# Fitting an antibody to an iron-only hydrogenase system regulator

How does an antibody grip a surface where charged and greasy groups lie side by side? This site, on an iron-only hydrogenase system regulator from Eubacteriales, combines helix faces, an exposed strand and a loop. A binder has to cover its nonpolar patches while leaving its charges and backbone groups with partners or water.

Target sequence: MSAEVENRIAVISIIIEELKNAGRINELLSENAEHIIGRMGIPHRHRDLSIICIVLDAPMDVVSSLSGKIGMIDGVTSKTVTGKKSYKNQKPF

Starting antibody Fv: VH: EVKLEESGGGLVQPGGSMKLSCVASGFKGYVYDINWVRQSPEKGLEWVAEIQVNVYIDVTYYAESVKGRFTISSDKSKRSVYLQMNNLRAEDTGIYFCSLDFFDDVYWGQGTLVTVSS VL: QAVVTQESALTTSPGETVTLTCRSSTGAVTYNDMPNWVQEKPDHLFTGLIGGTDYLVPGVPARFSGSLIGDKAALTITGAQTDDEAIYFCALLDDNHWVFGGGTKLTVL

Modelled complex:
Amino acid sequence: MSAEVENRIAVISIIIEELKNAGRINELLSENAEHIIGRMGIPHRHRDLSIICIVLDAPMDVVSSLSGKIGMIDGVTSKTVTGKKSYKNQKPF
Amino acid sequence: EVKLEESGGGLVQPGGSMKLSCVASGFKGYVYDINWVRQSPEKGLEWVAEIQVNVYIDVTYYAESVKGRFTISSDKSKRSVYLQMNNLRAEDTGIYFCSLDFFDDVYWGQGTLVTVSS
Amino acid sequence: QAVVTQESALTTSPGETVTLTCRSSTGAVTYNDMPNWVQEKPDHLFTGLIGGTDYLVPGVPARFSGSLIGDKAALTITGAQTDDEAIYFCALLDDNHWVFGGGTKLTVL
């Protein structure tokens, strides 16, 4: 009858070249923390930049909203890869 | 409200072992970092170890002064982190705090006292 | 490994602006050093204030702010209050190891 909320797996790769904006990214990630199942961060000191890769298990409207908000931040480059299969919204543990 | 609670401290003789626990609550998420930091009059605040908790994979780092003697681990379903301390020395004496880093939101526990004395 | 240096003590008055600094022996402090600021009150009550350079931890009063000033990390209290009297530690990330400063005792008279 009503559509169940279905989740997708997505990976967001983030390159932060204006590091003063890292706080805004972390704020956005914290607001979506229940959907984040993995994160890797590399402070690439030789180039004065930082790299974040996050793995999401989330509804597509969450993935799209977060991707869009990150993409609007000055000095930040991001790409999002989304898996094609949908899953029931289910906690990993 | 995010809350951290350490336990397991006490008196132990040099060469002995002790296991500390840190239980975290009050947040919604599966990815977070826990650091153990100790405080002593001689050294002030000293970082001991870190565990970066993810759903499936943990990444750990240790201060040189404890490497090989201390092991940090997690029980993800209990939101608990443990610090197994072996071959304890007098200089390991201090108040041990766990600190949560949740996407740059930082929280500290109340501490548990570890005394290493003959 | 880096040595992190802070003023040992500072005195201010209620309503004044005070800035605490945090310097690294290895060079200028950058955002990638992840400067953190933590407040200690009696009895060993630690409160995280700044989670990375300038990120104000939720629930921390807005009078606290973090920044980089010259080669140093800085914690600024704009309009100090008597209950801001505490010890303030900074921590910098050096090759996946956190290094704490010796702490600054702030007195508010």

Nothing here is measured: all structures and effects on binding come from computational prediction. Numbering runs sequentially along each chain. Antibody residues are marked heavy or light, and the rest belong to the target.

At the start, heavy CDR-H3 lies against the helical stretch from Asn26 to Ala33, CDR-H1 and CDR-H2 meet the Ile37–Arg39 strand and the Pro92–Phe93 loop, and the light chain reaches Leu19 and Arg45. Each mutant is compared with the parent sequence, the best design so far, and replaces it only by scoring above it.

## Heavy F102D and F103R, light D33I and Y55F

Predicted affinity decreases sharply with these four mutations, and the model cannot place the antibody reliably. In the parent sequence, heavy Phe102 rests on Ala33, heavy Phe103 covers Leu29, Ser30, Ile36 and Arg39, light Asp33 pairs with Arg45, and light Tyr55 lies over Gly23 and Glu27. Putting charges on nonpolar patches and removing a salt bridge could both be costly, but their effects are not separated.

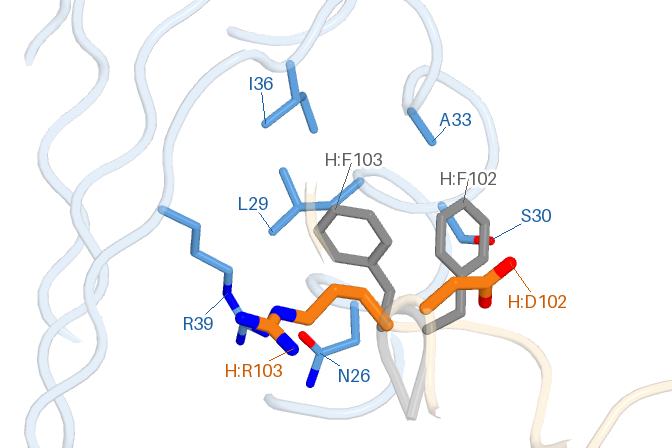
Heavy F102D and F103R, laid onto the parent pose near Leu29, Ala33, Ile36 and Arg39, with old side chains gray, new ones orange and target residues blue. Here and below, any dashes link polar atoms that lie close in one sampled model; the discussion ignores those that don't recur across predictions.

## Heavy D104F

Heavy D104F scores below the parent sequence. Heavy Asp104 hydrogen-bonds to Asn26, whereas the ring packs against Ala22, Gly23 and Asn26. Elsewhere, heavy Asp33 gains a salt bridge to Arg39 and heavy Asp105 a hydrogen bond to Ser30, but packing on Pro43, Pro92 and Phe93 is lost. The losses apparently outweigh the gains.

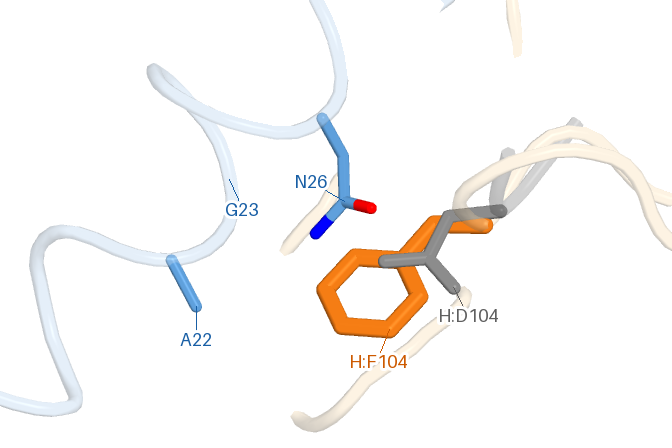
Heavy D104F beside Ala22, Gly23 and Asn26.

## Heavy Y30K

With heavy Y30K, predicted binding is weaker. The tyrosine packs on Pro92 and Phe93, while lysine keeps only Phe93, and heavy Val55 and Lys76 also lose contacts with that loop. A flexible, charged chain is probably a poorer support for these target rings.

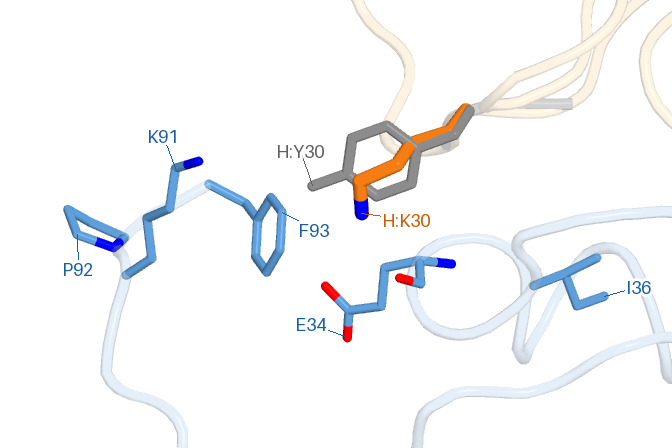
Heavy Y30K near Glu34, Pro92 and Phe93.

## Heavy Y30L

Heavy Y30L is expected to be a much weaker binder. No dependable pose emerges, so the leucine's contacts are unknown. Hydrophobicity alone seems insufficient to replace tyrosine against Pro92 and Phe93.

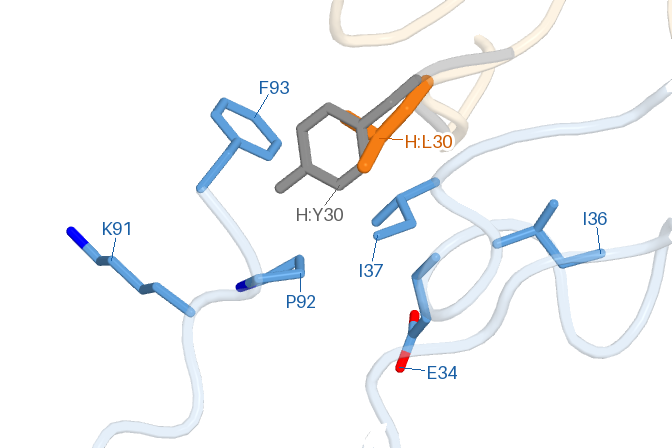
Heavy Y30L with Ile36, Pro92 and Phe93.

## Heavy F102N

Predicted affinity drops steeply for heavy F102N, and the docking becomes uncertain. Phenylalanine covers the methyl group of Ala33, which offers an amide no hydrogen bond. The ring may also help shape CDR-H3.

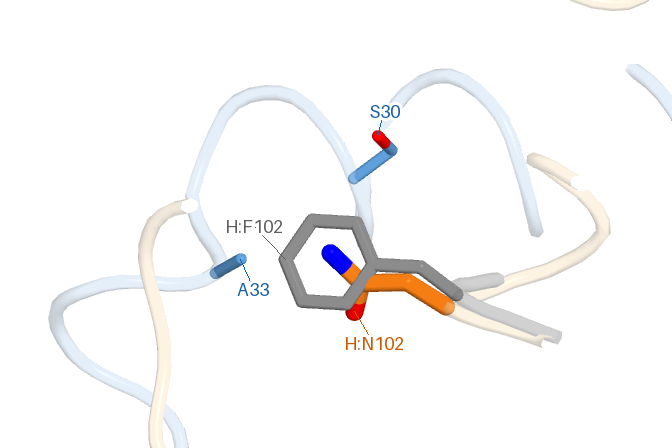
Heavy F102N next to Ser30 and Ala33.

## Light Y55W

Light Y55W increases predicted affinity and becomes the parent sequence. Tryptophan packs on Gly23 and Glu27, just as tyrosine does, so no new partner explains the gain. Its broader ring may better cover the flat spot that glycine leaves on the helix.

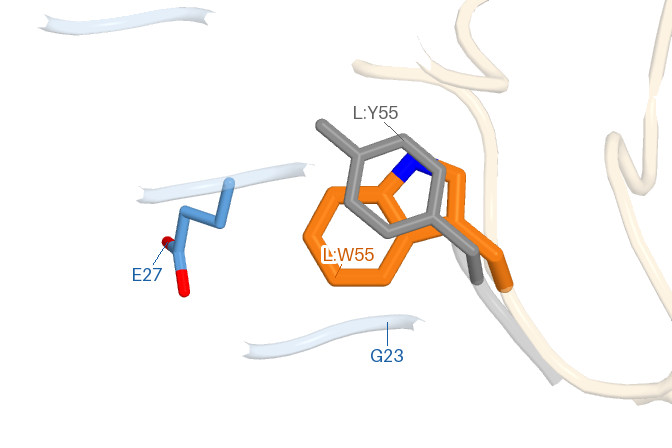
Light Y55W over Gly23 and Glu27.

## Heavy G29S and D105T, light D54E and D94Y

This mutant scores far below the parent sequence. All four original residues only graze the target: heavy Gly29 at Ala33 and Glu34, heavy Asp105 at Ser30, light Asp54 at Lys20 and light Asp94 at Arg45. Their replacements add nothing firm, and heavy Phe102 comes off Ala33. Altered loop shape is a possible cause, though the contacts implicate no single mutation.

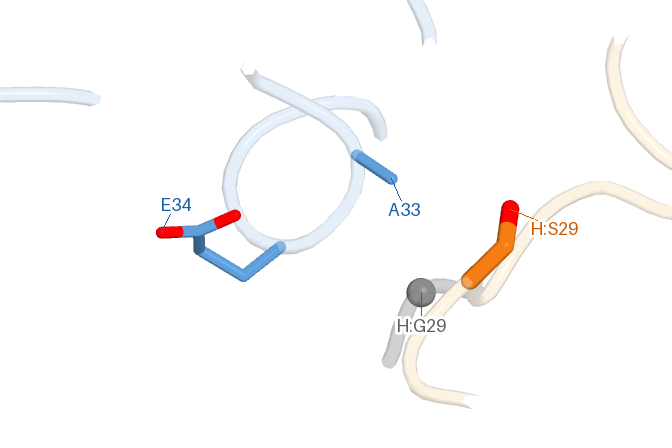
Heavy G29S near Ala33 and Glu34.

## Light N32Y

Predicted binding weakens with light N32Y. Tyrosine retains asparagine's packing on Pro43 and Arg45 and its hydrogen bonds with Arg45 and Leu49, and adds packing on Leu19, His44, Asp48 and Leu49. However, heavy Val31 loses its packing on Ile37, heavy Val55 its backbone bond to Ile37, and light Leu93 its backbone bond to Arg45. The bulky ring may fill its niche by displacing the rest of the antibody.

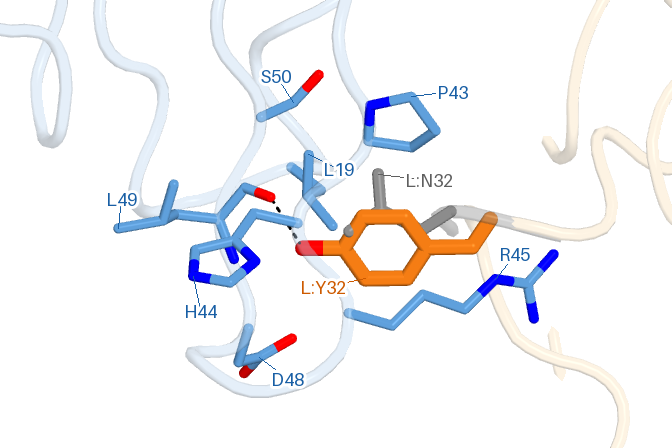
Light N32Y among Leu19, Pro43, His44, Arg45, Asp48 and Leu49.

## Heavy Y30N

Heavy Y30N lowers predicted affinity. In the current parent sequence, the tyrosine spans Glu34, Pro92 and Phe93, whereas asparagine reaches only Phe93. This again suggests that the ring's breadth matters.

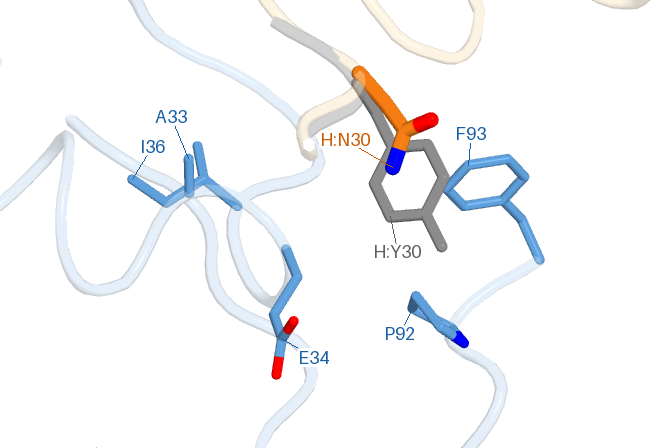
Heavy Y30N near Glu34, Pro92 and Phe93.

## Heavy K28Y, N54D and F103R, light N32V

Predicted binding is far weaker for this combination, which has no trustworthy pose. Heavy Lys28 is peripheral, but heavy Asn54 bonds to the Arg39 backbone, heavy Phe103 packs beside Arg39, and light Asn32 bonds to the Leu49 backbone. An arginine facing Arg39 and a valine side chain unable to hydrogen-bond are both plausible liabilities.

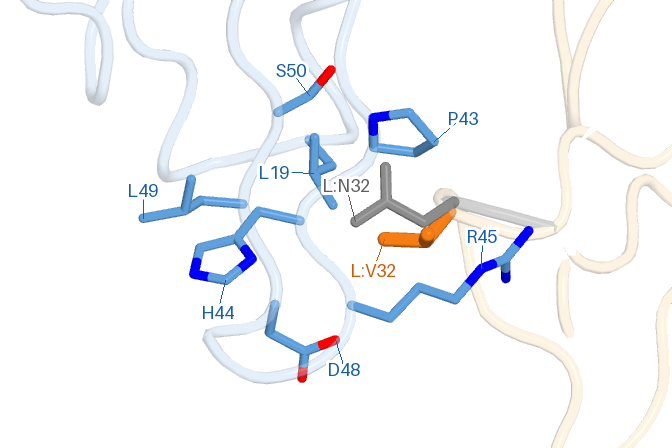
Light N32V, laid onto the parent pose near Pro43, Arg45 and Leu49.

## Heavy F103N

On its own, heavy F103N scores far below the parent sequence, leaving the binding mode unresolved. Phenylalanine bridges Asn26, Leu29, Ser30, Ile36 and Arg39. A small polar amide probably cannot bury the leucine and isoleucine at the heart of that patch.

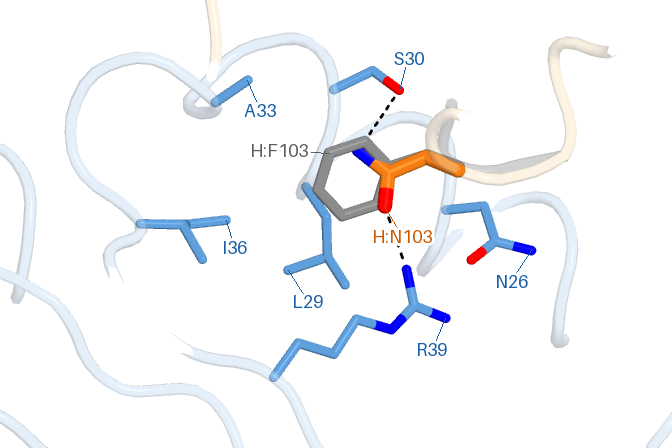
Heavy F103N facing Asn26, Leu29, Ser30, Ile36 and Arg39.

## Heavy N54Q and D105R, light N32L and W55Y

Predicted affinity increases, and all four mutations pass into the parent sequence. Heavy Gln54 keeps the bond to the Arg39 backbone and adds packing on Gly38. Heavy Arg105 hydrogen-bonds to Ser30, which aspartate only brushes, and heavy Asp104 gains packing on Asn26.

Light Leu32 gives up the hydrogen bond to Leu49 but keeps its backbone bond to Arg45, and packs on Leu19, Pro43, Arg45, Asp48 and Leu49. Light position 55 returns to tyrosine, now hardly touching Gly23. The gain belongs to the set as a whole.

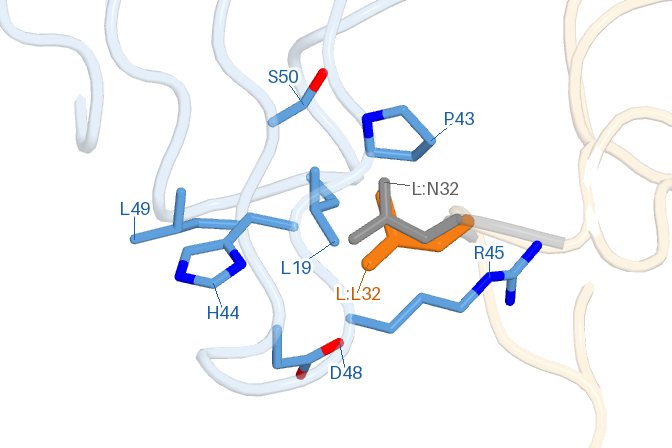
Light N32L among Leu19, Pro43, Arg45, Asp48 and Leu49.

## Heavy Y30E, Q54H and D104L, light L93Y

The mutant is expected to be a weaker binder. Heavy Glu30 keeps Phe93 but loses Pro92 and Glu34, whose charge may repel it. Heavy Leu104 touches Asn26 without aspartate's hydrogen bond, and light Leu32 slips off Leu49. Heavy His54 and light Tyr93 preserve the bonds to Arg39 and Arg45. The result fits the earlier cost of replacing heavy Tyr30, without isolating it.

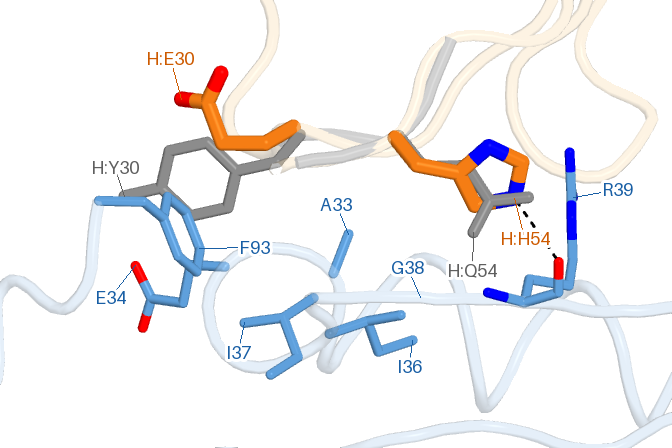
Heavy Y30E and Q54H near Glu34, Gly38, Arg39 and Phe93.

## Heavy R105V

Heavy R105V brings a large decrease in predicted affinity. Valine makes no lasting target contact, so the bond to Ser30 disappears, and heavy Asp104 stops packing on Asn26. Arginine's reach and polar tip appear to steady this part of CDR-H3.

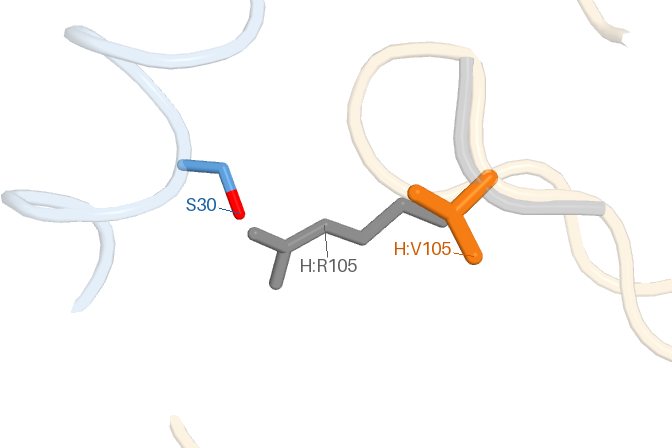
Heavy R105V near Ser30.

## Heavy F102W

Predicted binding is essentially unchanged by heavy F102W, so phenylalanine stays. Tryptophan keeps Ala33 and adds Ser30, and heavy Lys28 gains a salt bridge to Glu34, while heavy Val31 loses Ile37. Either aromatic ring seems adequate here.

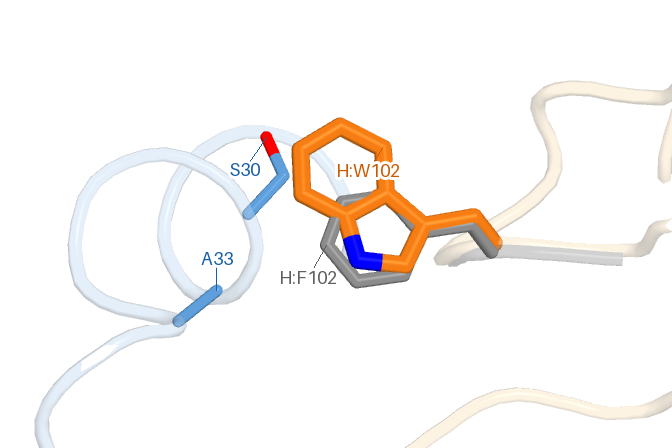
Heavy F102W against Ser30 and Ala33.

## Heavy Q54N, light Y31E, L32A and D54S

These mutations together make predicted binding much weaker. Light Ala32 holds only Arg45, abandoning Leu19, Pro43, Asp48 and Leu49, and light Ser54 loses a faint contact with Lys20. Heavy Asn54 keeps glutamine's contacts, while light Glu31 still packs on Leu19 and Lys20 and adds a bond to the Lys20 backbone. The emptied niche at light position 32 is a likely, though unproven, cause.

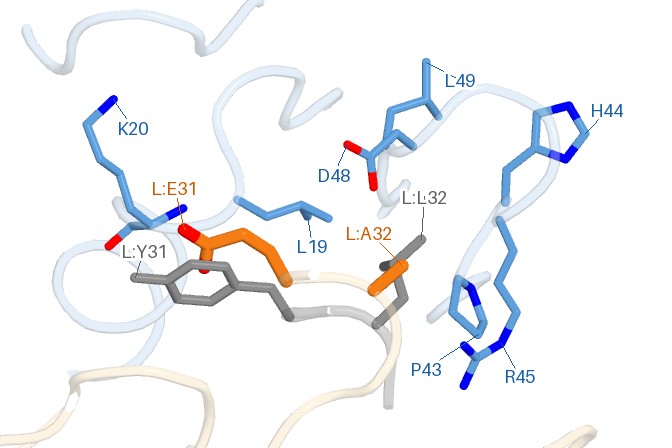
Light L32A and Y31E near Leu19, Lys20, Pro43 and Arg45.

## Heavy D104F

In this background, heavy D104F scores above the parent sequence and is kept. The ring again trades the Asn26 hydrogen bond for packing on Ala22, Gly23 and Asn26. This time no losses appear elsewhere, and light Tyr55 settles onto Gly23. The backgrounds differ by heavy N54Q and D105R and light N32L, which may collectively let the ring fit. A rejected mutation can deserve another test once its surroundings change.

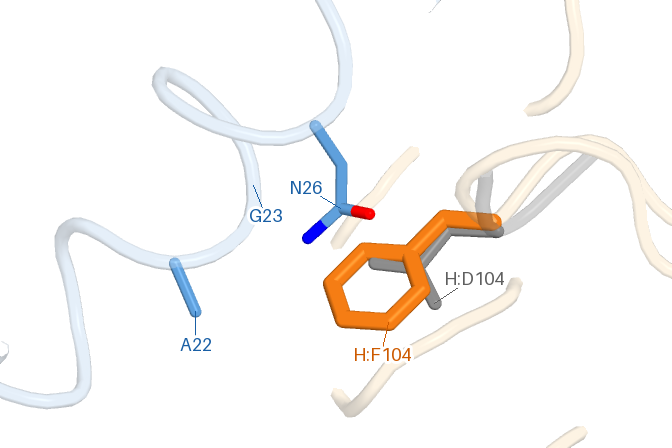
Heavy D104F beside Ala22, Gly23 and Asn26.

## Heavy K28R, Y30W and F104I, light L32I

Predicted affinity falls a long way for this mutant. Heavy Ile104 touches Asn26 but leaves Ala22 and Gly23, and light Ile32 loses both Asp48 and the backbone bond to Arg45. Heavy Arg28 remains peripheral, while heavy Trp30 gains Phe93 and a bond to the Glu34 backbone. The isoleucines, branched close to the backbone, may fit poorly, but neither is tested alone.

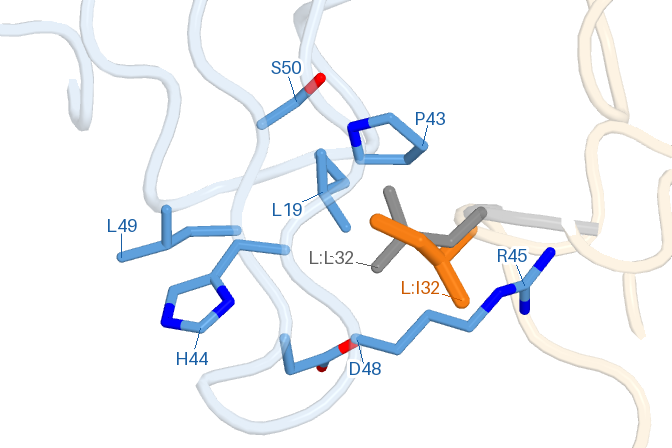
Light L32I among Leu19, Pro43, Arg45 and Asp48.

## The resulting design

The best design carries heavy N54Q, D104F and D105R and light N32L. It scores far above the starting antibody, and its interface is modelled with confidence. In that model, heavy Arg105 also forms a salt bridge with Glu27, and light Tyr55 hydrogen-bonds to the same glutamate.

Final sequence: VH: EVKLEESGGGLVQPGGSMKLSCVASGFKGYVYDINWVRQSPEKGLEWVAEIQVQVYIDVTYYAESVKGRFTISSDKSKRSVYLQMNNLRAEDTGIYFCSLDFFFRVYWGQGTLVTVSS VL: QAVVTQESALTTSPGETVTLTCRSSTGAVTYLDMPNWVQEKPDHLFTGLIGGTDYLVPGVPARFSGSLIGDKAALTITGAQTDDEAIYFCALLDDNHWVFGGGTKLTVL

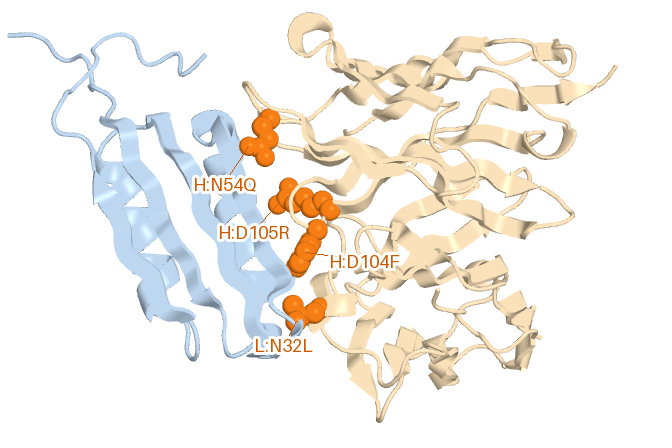
The final complex, with the target pale blue, the antibody pale orange and side chains that differ from the start as orange spheres.

## What this target wants

The predictions favor aromatic cover along the helix: a ring at heavy 102 over Ala33, heavy Phe103 over Leu29 and Ile36, and heavy Phe104 over Ala22 and Gly23, the last only in the later background. Beside them, heavy Arg105 supplies a long, positive side chain for Ser30 and Glu27. Light 55 accommodates tyrosine or tryptophan over Gly23, and heavy 30 does best as tyrosine against Glu34 and Pro92.

The best model also retains hydrogen bonds from heavy Gln54 and Val55 to the backbone of the Ile37–Arg39 strand. It holds Arg45 through a salt bridge with light Asp33 and backbone bonds from light Leu32 and Leu93, with the medium-sized Leu32 filling the niche by Leu19 and Pro43.

The predictions argue against small polar residues at heavy 102 and 103, lysine, leucine or asparagine at heavy 30, valine at heavy 105, and any bulk, such as tyrosine at light 32, that wins local contacts at the cost of backbone bonds elsewhere.